Mutating a nanobody against the phosphocarrier protein HPr

The target is the phosphocarrier protein HPr from the Terrabacteria group.

Target sequence: MEIKIKIIDPIGLHARPASIVVQQASKFKSNIKLIANGKEANLKSIMSIMALGVKTNTEITIIADGNDAKEALEKIKKTMQENKLI

Starting nanobody, numbered sequentially along the chain: DVQLVESGGGLVQPGGSLRLSCAASGFTSRYALLGWFRQAPGKEREFIGAIFWSLGLTYYADSEQGRFTISRDNSKNTLYLQMNSLRPEDTAVYYCAKLKEEGLLSQFPELYDYWGQGTLVTVSS

In silico complex, binder last:
Amino acid sequence: MEIKIKIIDPIGLHARPASIVVQQASKFKSNIKLIANGKEANLKSIMSIMALGVKTNTEITIIADGNDAKEALEKIKKTMQENKLI
Amino acid sequence: DVQLVESGGGLVQPGGSLRLSCAASGFTSRYALLGWFRQAPGKEREFIGAIFWSLGLTYYADSEQGRFTISRDNSKNTLYLQMNSLRPEDTAVYYCAKLKEEGLLSQFPELYDYWGQGTLVTVSS
Repeated sequence: MEIKIKIIDPIGLHARPASIVVQQASKFKSNIKLIANGKEANLKSIMSIMALGVKTNTEITIIADGNDAKEALEKIKKTMQENKLI
Repeated sequence: DVQLVESGGGLVQPGGSLRLSCAASGFTSRYALLGWFRQAPGKEREFIGAIFWSLGLTYYADSEQGRFTISRDNSKNTLYLQMNSLRPEDTAVYYCAKLKEEGLLSQFPELYDYWGQGTLVTVSS
């Protein structure tokens, strides 16, 4: 399952936004990936996300695979919206 | 290689406070994650919270109600769990644990590779 979203945070997915996303992703058993600019990161790894260097106005794809994948994507998207990352 | 040793458990009255310690060694990554879990009698291990060791970033389970605080002391290589306003339902064996893969966070105990032996906390009226 996947969703496509656009980062609107003025700096992008820097350490604090990355930490918020990692915390939410950690609640699910699904494998969760972030794809940006043709590169992939484990959404449960703050190092992996920060290494991508995602900037504002970047379209990202979040892919979840597992029994709780739908709930994971819905909750992660909701959390990002609430924190004005998207 | 990784060694985790919990201490500080004991008998405490309801409403009391207790600070648990986890002596941690055998890792050098500043992105090491250490978690606190507990297991009450007849129940599965439950995530309490975690800290990225060198970053000091803390994460708590949604069920956590602000009574527990995770911290660390790099000079003593020690992780702490401060527990306040203790209740009988907090009676459990408390564990610290570490994931093998650095930088990962999970709230599921089956994904953790290294565990301490645990320290028993009994909250008795």

All structures and outcomes here are computed rather than measured, so real binding may differ.

1. The binder's Gly103, in the CDR3 loop, makes a backbone-to-backbone hydrogen bond with the target's Ile46. What does G103L do?

Prediction: The mutation is predicted to diminish binding, and the starting design remains the running best. The leucine variant has no reliable placement on the target. Glycine may allow a close approach or a backbone shape that a bulky residue cannot match.

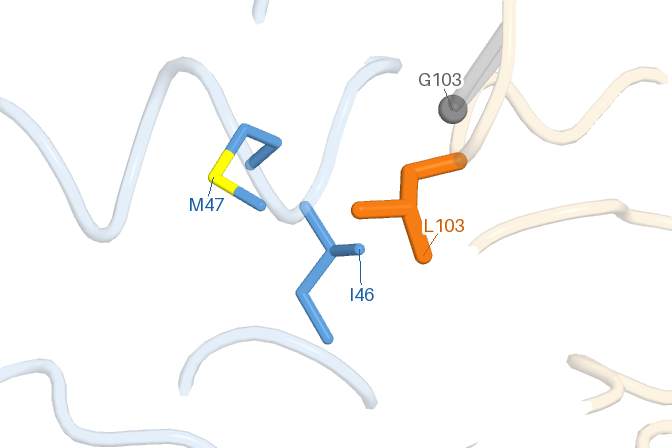
G103L beside target Ile46 and Met47, with the old residue in gray, the new one in orange and the target's residues in blue. Throughout, dashed lines are the polar contacts of just the one model drawn; only those that persist from model to model count as bonds in the text.

2. Next along CDR3, Leu104 rests against the target's Lys44. How does L104E change things?

Prediction: Predicted binding is about the same, so the running best stands. Glu104 hydrogen-bonds to target Asn42 and lies against Lys44 and Ser45. Losses elsewhere may offset this gain: binder Tyr59 stops packing against target Ser19, and binder Gln107 loses packing and a hydrogen bond with target Ser26.

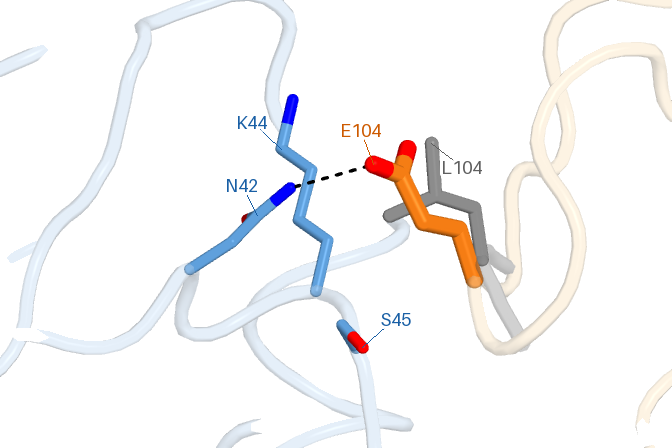
L104E with target Asn42, Lys44 and Ser45.

3. Trp53, in the binder's CDR2, has no consistent contact with the target. What comes of W53P?

Prediction: The mutation is predicted to boost binding, and this design becomes the running best. Pro53 has no consistent contact here either, so the contacts do not explain the gain. One possibility is that proline's ring restricts the loop to a useful shape.

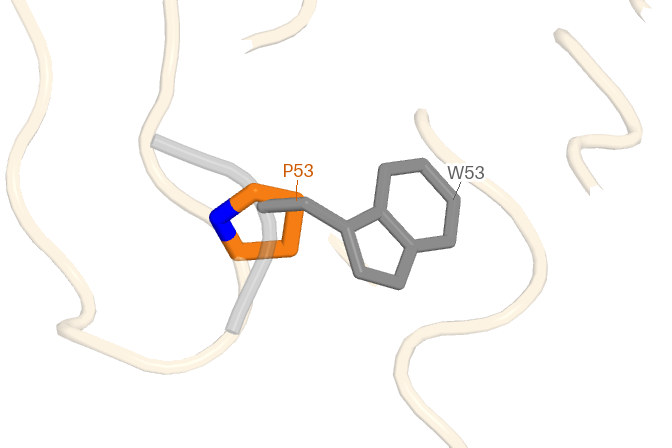
W53P, with no target residue near enough to draw.

4. The binder's Leu111, in CDR3, makes no lasting contact with HPr. Does L111K make a difference?

Prediction: It is predicted to be harmless but brings no clear benefit, and it is not kept. Lys111 also lacks a steady partner on the target, which probably explains why the added charge matters little.

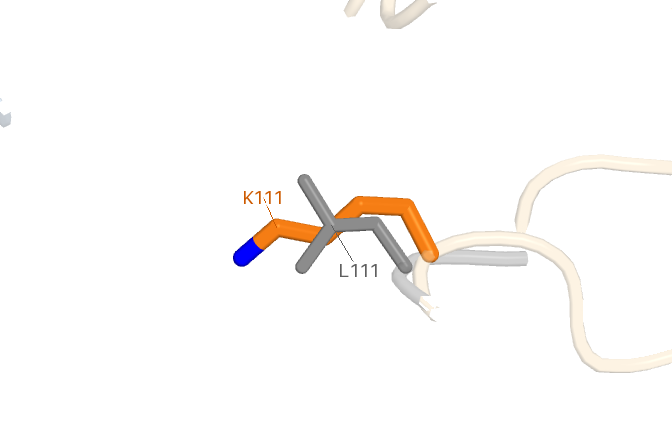
L111K, with no target residue within drawing range.

5. Ser106, in the binder's CDR3, only grazes the target's Ser26. What happens with S106L?

Prediction: Predicted binding is much weaker, and Ser106 stays. No dependable bound arrangement emerges. The small polar serine may suit a tight spot in the loop where leucine would disturb its neighbours.

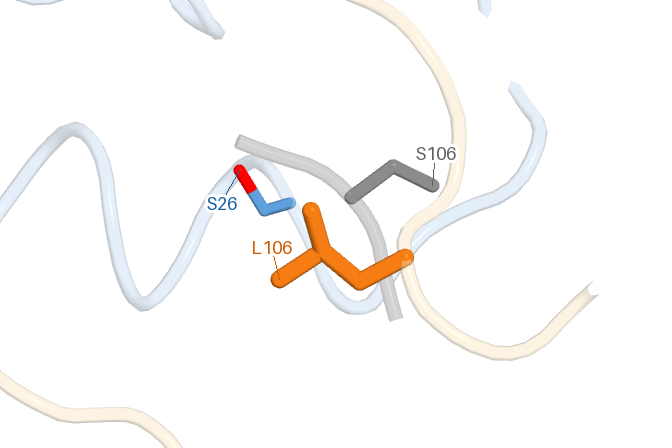
S106L next to target Ser26.

6. In CDR1, the binder's Tyr31 lies against Met47 on a target helix. How does Y31M fare?

Prediction: This mutation is predicted to be harmful and is dropped. Met31 still touches target Met47, and binder Leu105 even gains contact with target Gln23, so the contacts alone do not account for the result. A flat aromatic ring may cover Met47 better than a flexible chain does.

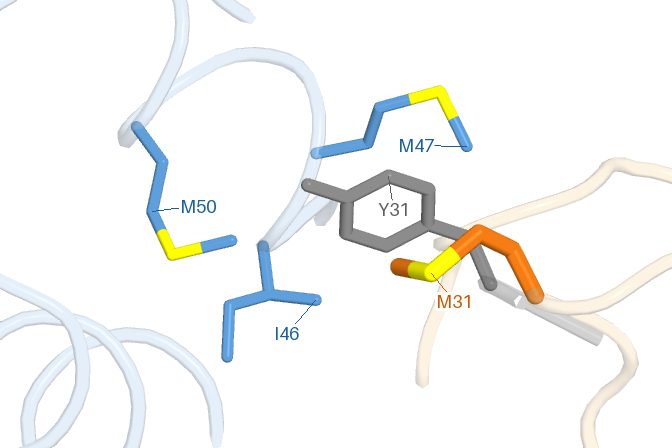
Y31M with target Ile46, Met47 and Met50.

7. The binder's Leu105, in CDR3, nestles against target Val22 and Ser26, while its backbone hydrogen-bonds to that of target Lys44. What is the effect of L105R?

Prediction: It is predicted to diminish binding sharply, leaving the running best unchanged. The variant cannot be placed on HPr with confidence. A long, charged arginine is probably a poor substitute for leucine against the nonpolar Val22.

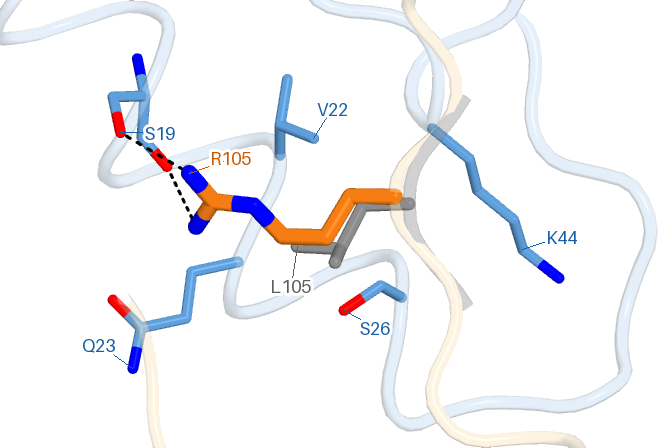
L105R among target Ser19, Val22, Gln23, Ser26 and Lys44.

8. In the running best, Gln107 of CDR3 leans on the target's Ser26. Where does Q107D lead?

Prediction: Predicted binding is weaker, so Gln107 is retained. Asp107 only brushes target Ser26 and Lys27, although binder Leu105 picks up packing with target Gln23 and a backbone hydrogen bond to Ser26. Aspartate seems to cover this patch poorly, despite the positive lysine nearby.

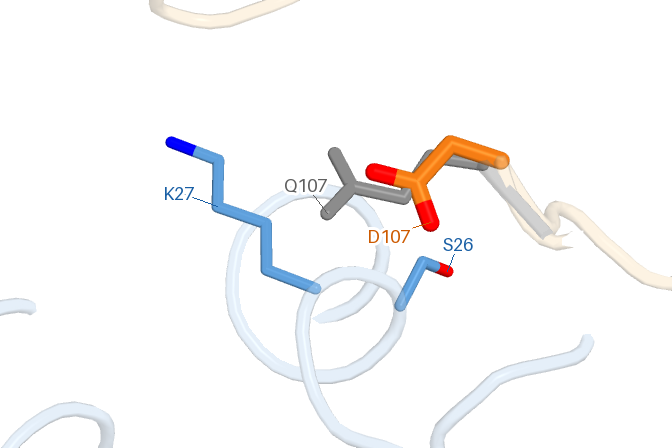
Q107D beside target Ser26 and Lys27.

9. Binder Leu105 contacts target Val22 and Ser26 and shares a backbone hydrogen bond with target Lys44. What does L105D do?

Prediction: The mutation is predicted to be harmful, and leucine stays. Asp105 keeps those same contacts, but binder Tyr59 loses its hydrogen bond to target Ser19. Aspartate resembles leucine in shape, yet holding its charge against a valine probably carries a cost in lost hydration.

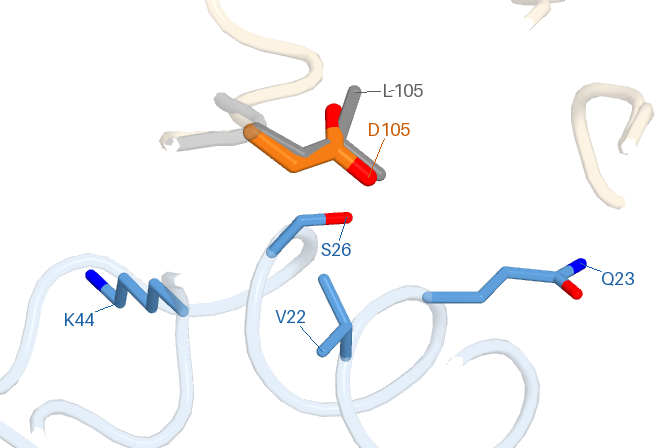
L105D with target Val22, Gln23, Ser26 and Lys44.

10. Binder Leu104 still rests on target Lys44. How does L104E fare in a design that carries W53P?

Prediction: Here it is predicted to be helpful, making W53P+L104E the running best. Glu104 hydrogen-bonds to target Asn42 and stays against Lys44, while binder Glu102 gains a backbone hydrogen bond to target Ser45. The losses seen in design 2 do not appear. Glutamate plausibly suits this polar, lysine-bearing patch, though its benefit seems to depend on the rest of the binder.

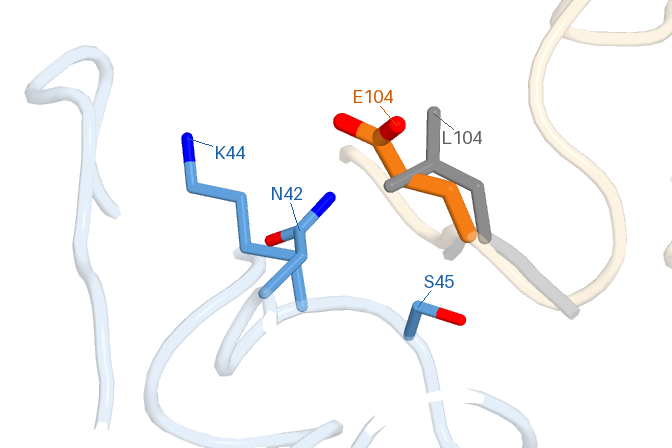
L104E beside target Asn42, Lys44 and Ser45.

11. Phe108, in the binder's CDR3, lies across target Lys27, Phe28 and Lys29, where a helix gives way to a loop. What follows from F108G?

Prediction: Predicted binding is far weaker, and the mutation is discarded. The complex no longer has a trustworthy pose. Glycine removes the whole ring, probably giving up a broad packing surface and loosening the loop as well.

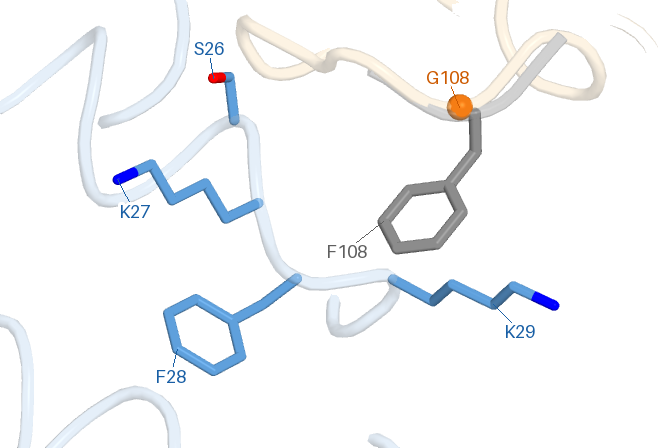
F108G laid onto the earlier design's pose, with target Ser26, Lys27, Phe28 and Lys29.

12. The binder's Glu104 hydrogen-bonds to target Asn42 and touches Lys44. What happens with E104F?

Prediction: The mutation is predicted to diminish binding, so Glu104 remains. Phe104 keeps contact with Lys44 but cannot make the hydrogen bond to Asn42. Hydrogen bonds from binder Glu102 to target Ser45 and from binder Gln107 to target Ser26 also disappear, suggesting that packing alone does not replace the polar network.

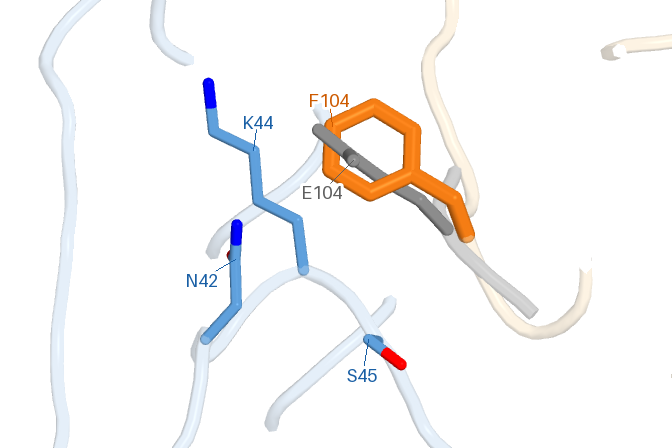
E104F with target Asn42, Lys44 and Ser45.

13. Starting again from binder Glu104, with its bond to target Asn42 and its contact with Lys44, what does E104Y do?

Prediction: Predicted binding is weaker, and the running best holds. Tyr104 presses against Asn42 and Lys44 without hydrogen-bonding to either. Binder Glu102 loses its bond to target Ser45, though binder Gln107 gains contact with target Lys27. A hydroxyl on a rigid ring apparently cannot stand in for the flexible, charged glutamate.

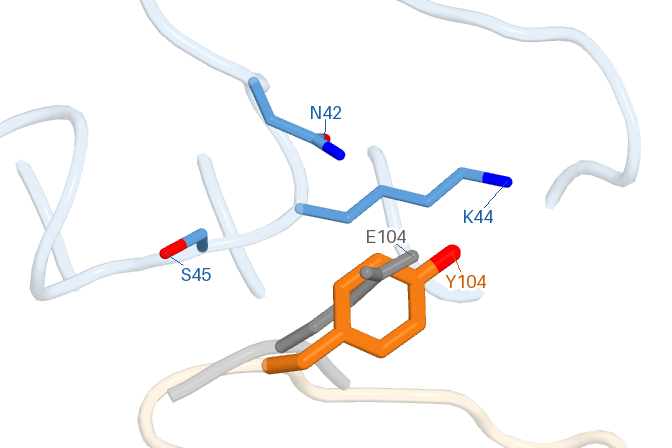
E104Y near target Asn42, Lys44 and Ser45.

14. Binder Ser106 makes only glancing contact with target Ser26. What is the effect of S106F?

Prediction: It is predicted to be very harmful and is not carried forward. As with leucine at this position, no convincing pose is found. Both results suggest that a residue with little target contact can still have no room for a bulky, nonpolar replacement.

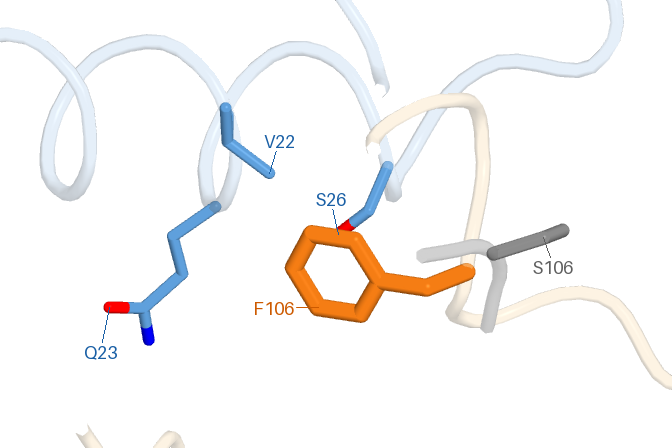
S106F laid onto the earlier design's pose, with target Val22, Gln23 and Ser26.

15. Ser29, in the binder's CDR1, has no stable contact with the target. What comes of S29F?

Prediction: Predicted binding is much stronger, and S29F joins W53P+L104E in the running best. Phe29 has no stable target contact itself. However, binder Phe52 now packs against target Ser19, Val22 and Gln23, while binder Tyr59 gives up its packing against Ser19. The effect is probably indirect, perhaps a shift in the loops that seats Phe52 on the target helix.

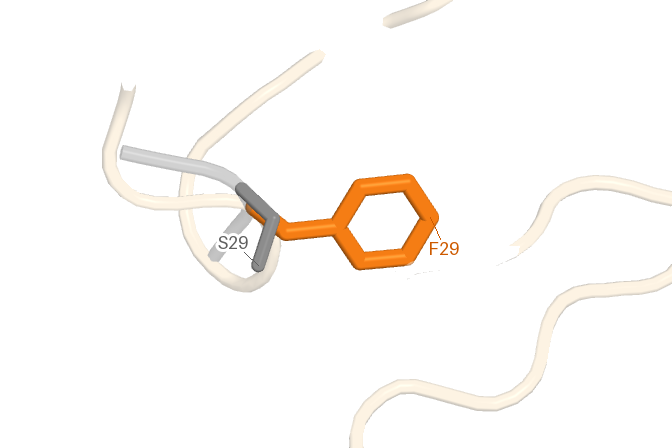
S29F, with no target residue close enough to show.

16. Binder Leu105 sits against target Val22 and Ser26, with its backbone bonded to that of Lys44. How does L105G fare?

Prediction: The mutation is predicted to diminish binding greatly, so leucine is kept. The variant's position on HPr is uncertain. Glycine could in principle make the same backbone bond, which suggests that the side chain is needed to seat this part of CDR3.

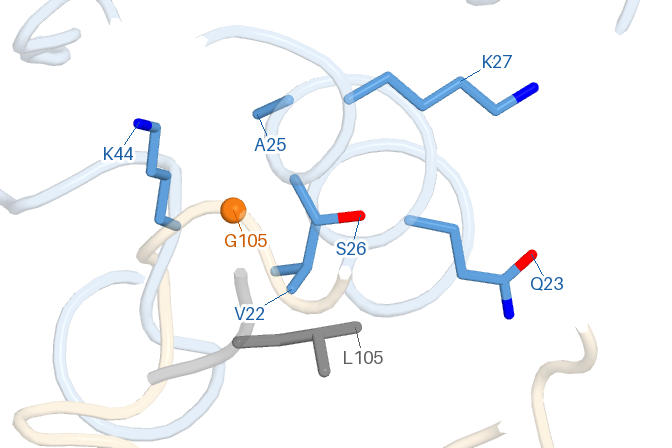
L105G laid onto the earlier design's pose, with target Val22, Gln23, Ala25, Ser26, Lys27 and Lys44.

17. Binder Gln107 now touches target Ser26 and Lys27 and hydrogen-bonds to Ser26, both between backbones and through a side chain. Does Q107V make a difference?

Prediction: Predicted binding is essentially unchanged, and the running best keeps glutamine. Val107 preserves the packing and the backbone bond, losing only the side-chain hydrogen bond. Taken with Q107D, this suggests that close packing matters more here than that bond.

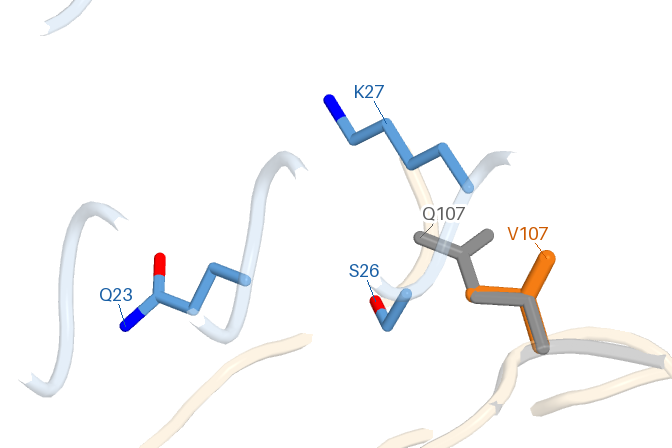
Q107V with target Gln23, Ser26 and Lys27.

18. Ser54, in the binder's CDR2, just skims target Ala15 and Ile46. What does S54N do?

Prediction: The mutation is predicted to be harmless, with no clear gain, and is not adopted. Asn54 makes no consistent target contact, so the serine's faint contacts probably contribute little.

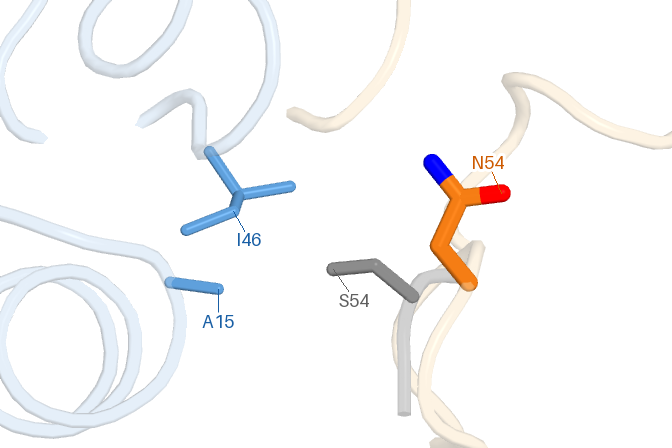
S54N near target Ala15 and Ile46.

The best design overall is S29F+W53P+L104E. Its predicted binding is much stronger than that of the starting nanobody, and its interface is modelled with confidence.

Final sequence: DVQLVESGGGLVQPGGSLRLSCAASGFTFRYALLGWFRQAPGKEREFIGAIFPSLGLTYYADSEQGRFTISRDNSKNTLYLQMNSLRPEDTAVYYCAKLKEEGELSQFPELYDYWGQGTLVTVSS

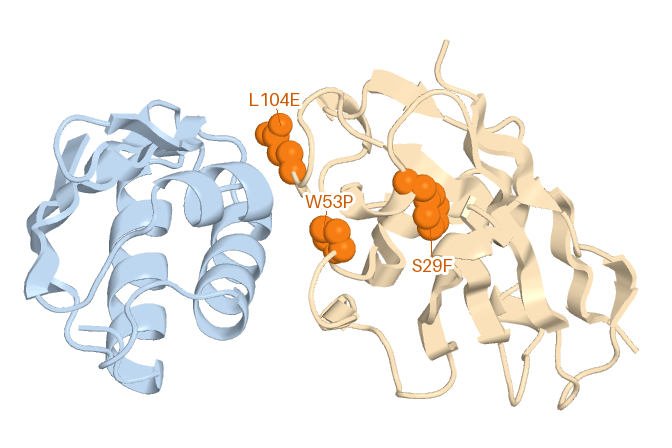
The whole final complex, with the target in pale blue, the binder in pale orange and the side chains that differ from the start as orange spheres.

What does HPr want from a binder?

The predictions favor a CDR3 that forms backbone hydrogen bonds with target Ser26, Lys44 and Ile46. Within that loop, they favor glycine at 103, glutamate at 104 facing target Asn42 and Lys44, leucine at 105 against target Val22, a small serine at 106, and phenylalanine at 108 across target Lys27 to Lys29. Binder position 107 accepts glutamine or valine.

Outside CDR3, they favor the binder's aromatic Tyr31 on target Met47, along with Phe29 and Pro53, which may act by shaping the loops. In the final model, binder Pro53 also touches target Ile46, and binder Phe52 spans target Ser19, Val22, Gln23 and Ile46. Binder Asp62 and Glu110 form salt bridges with target Lys27 and Lys29, respectively, though no mutation tests these acids or Phe52.

The predictions argue against bulky nonpolar residues at binder positions 103 and 106, aromatic rings at 104, a charge at 105, aspartate at 107, methionine at 31, and cutting 105 or 108 back to glycine.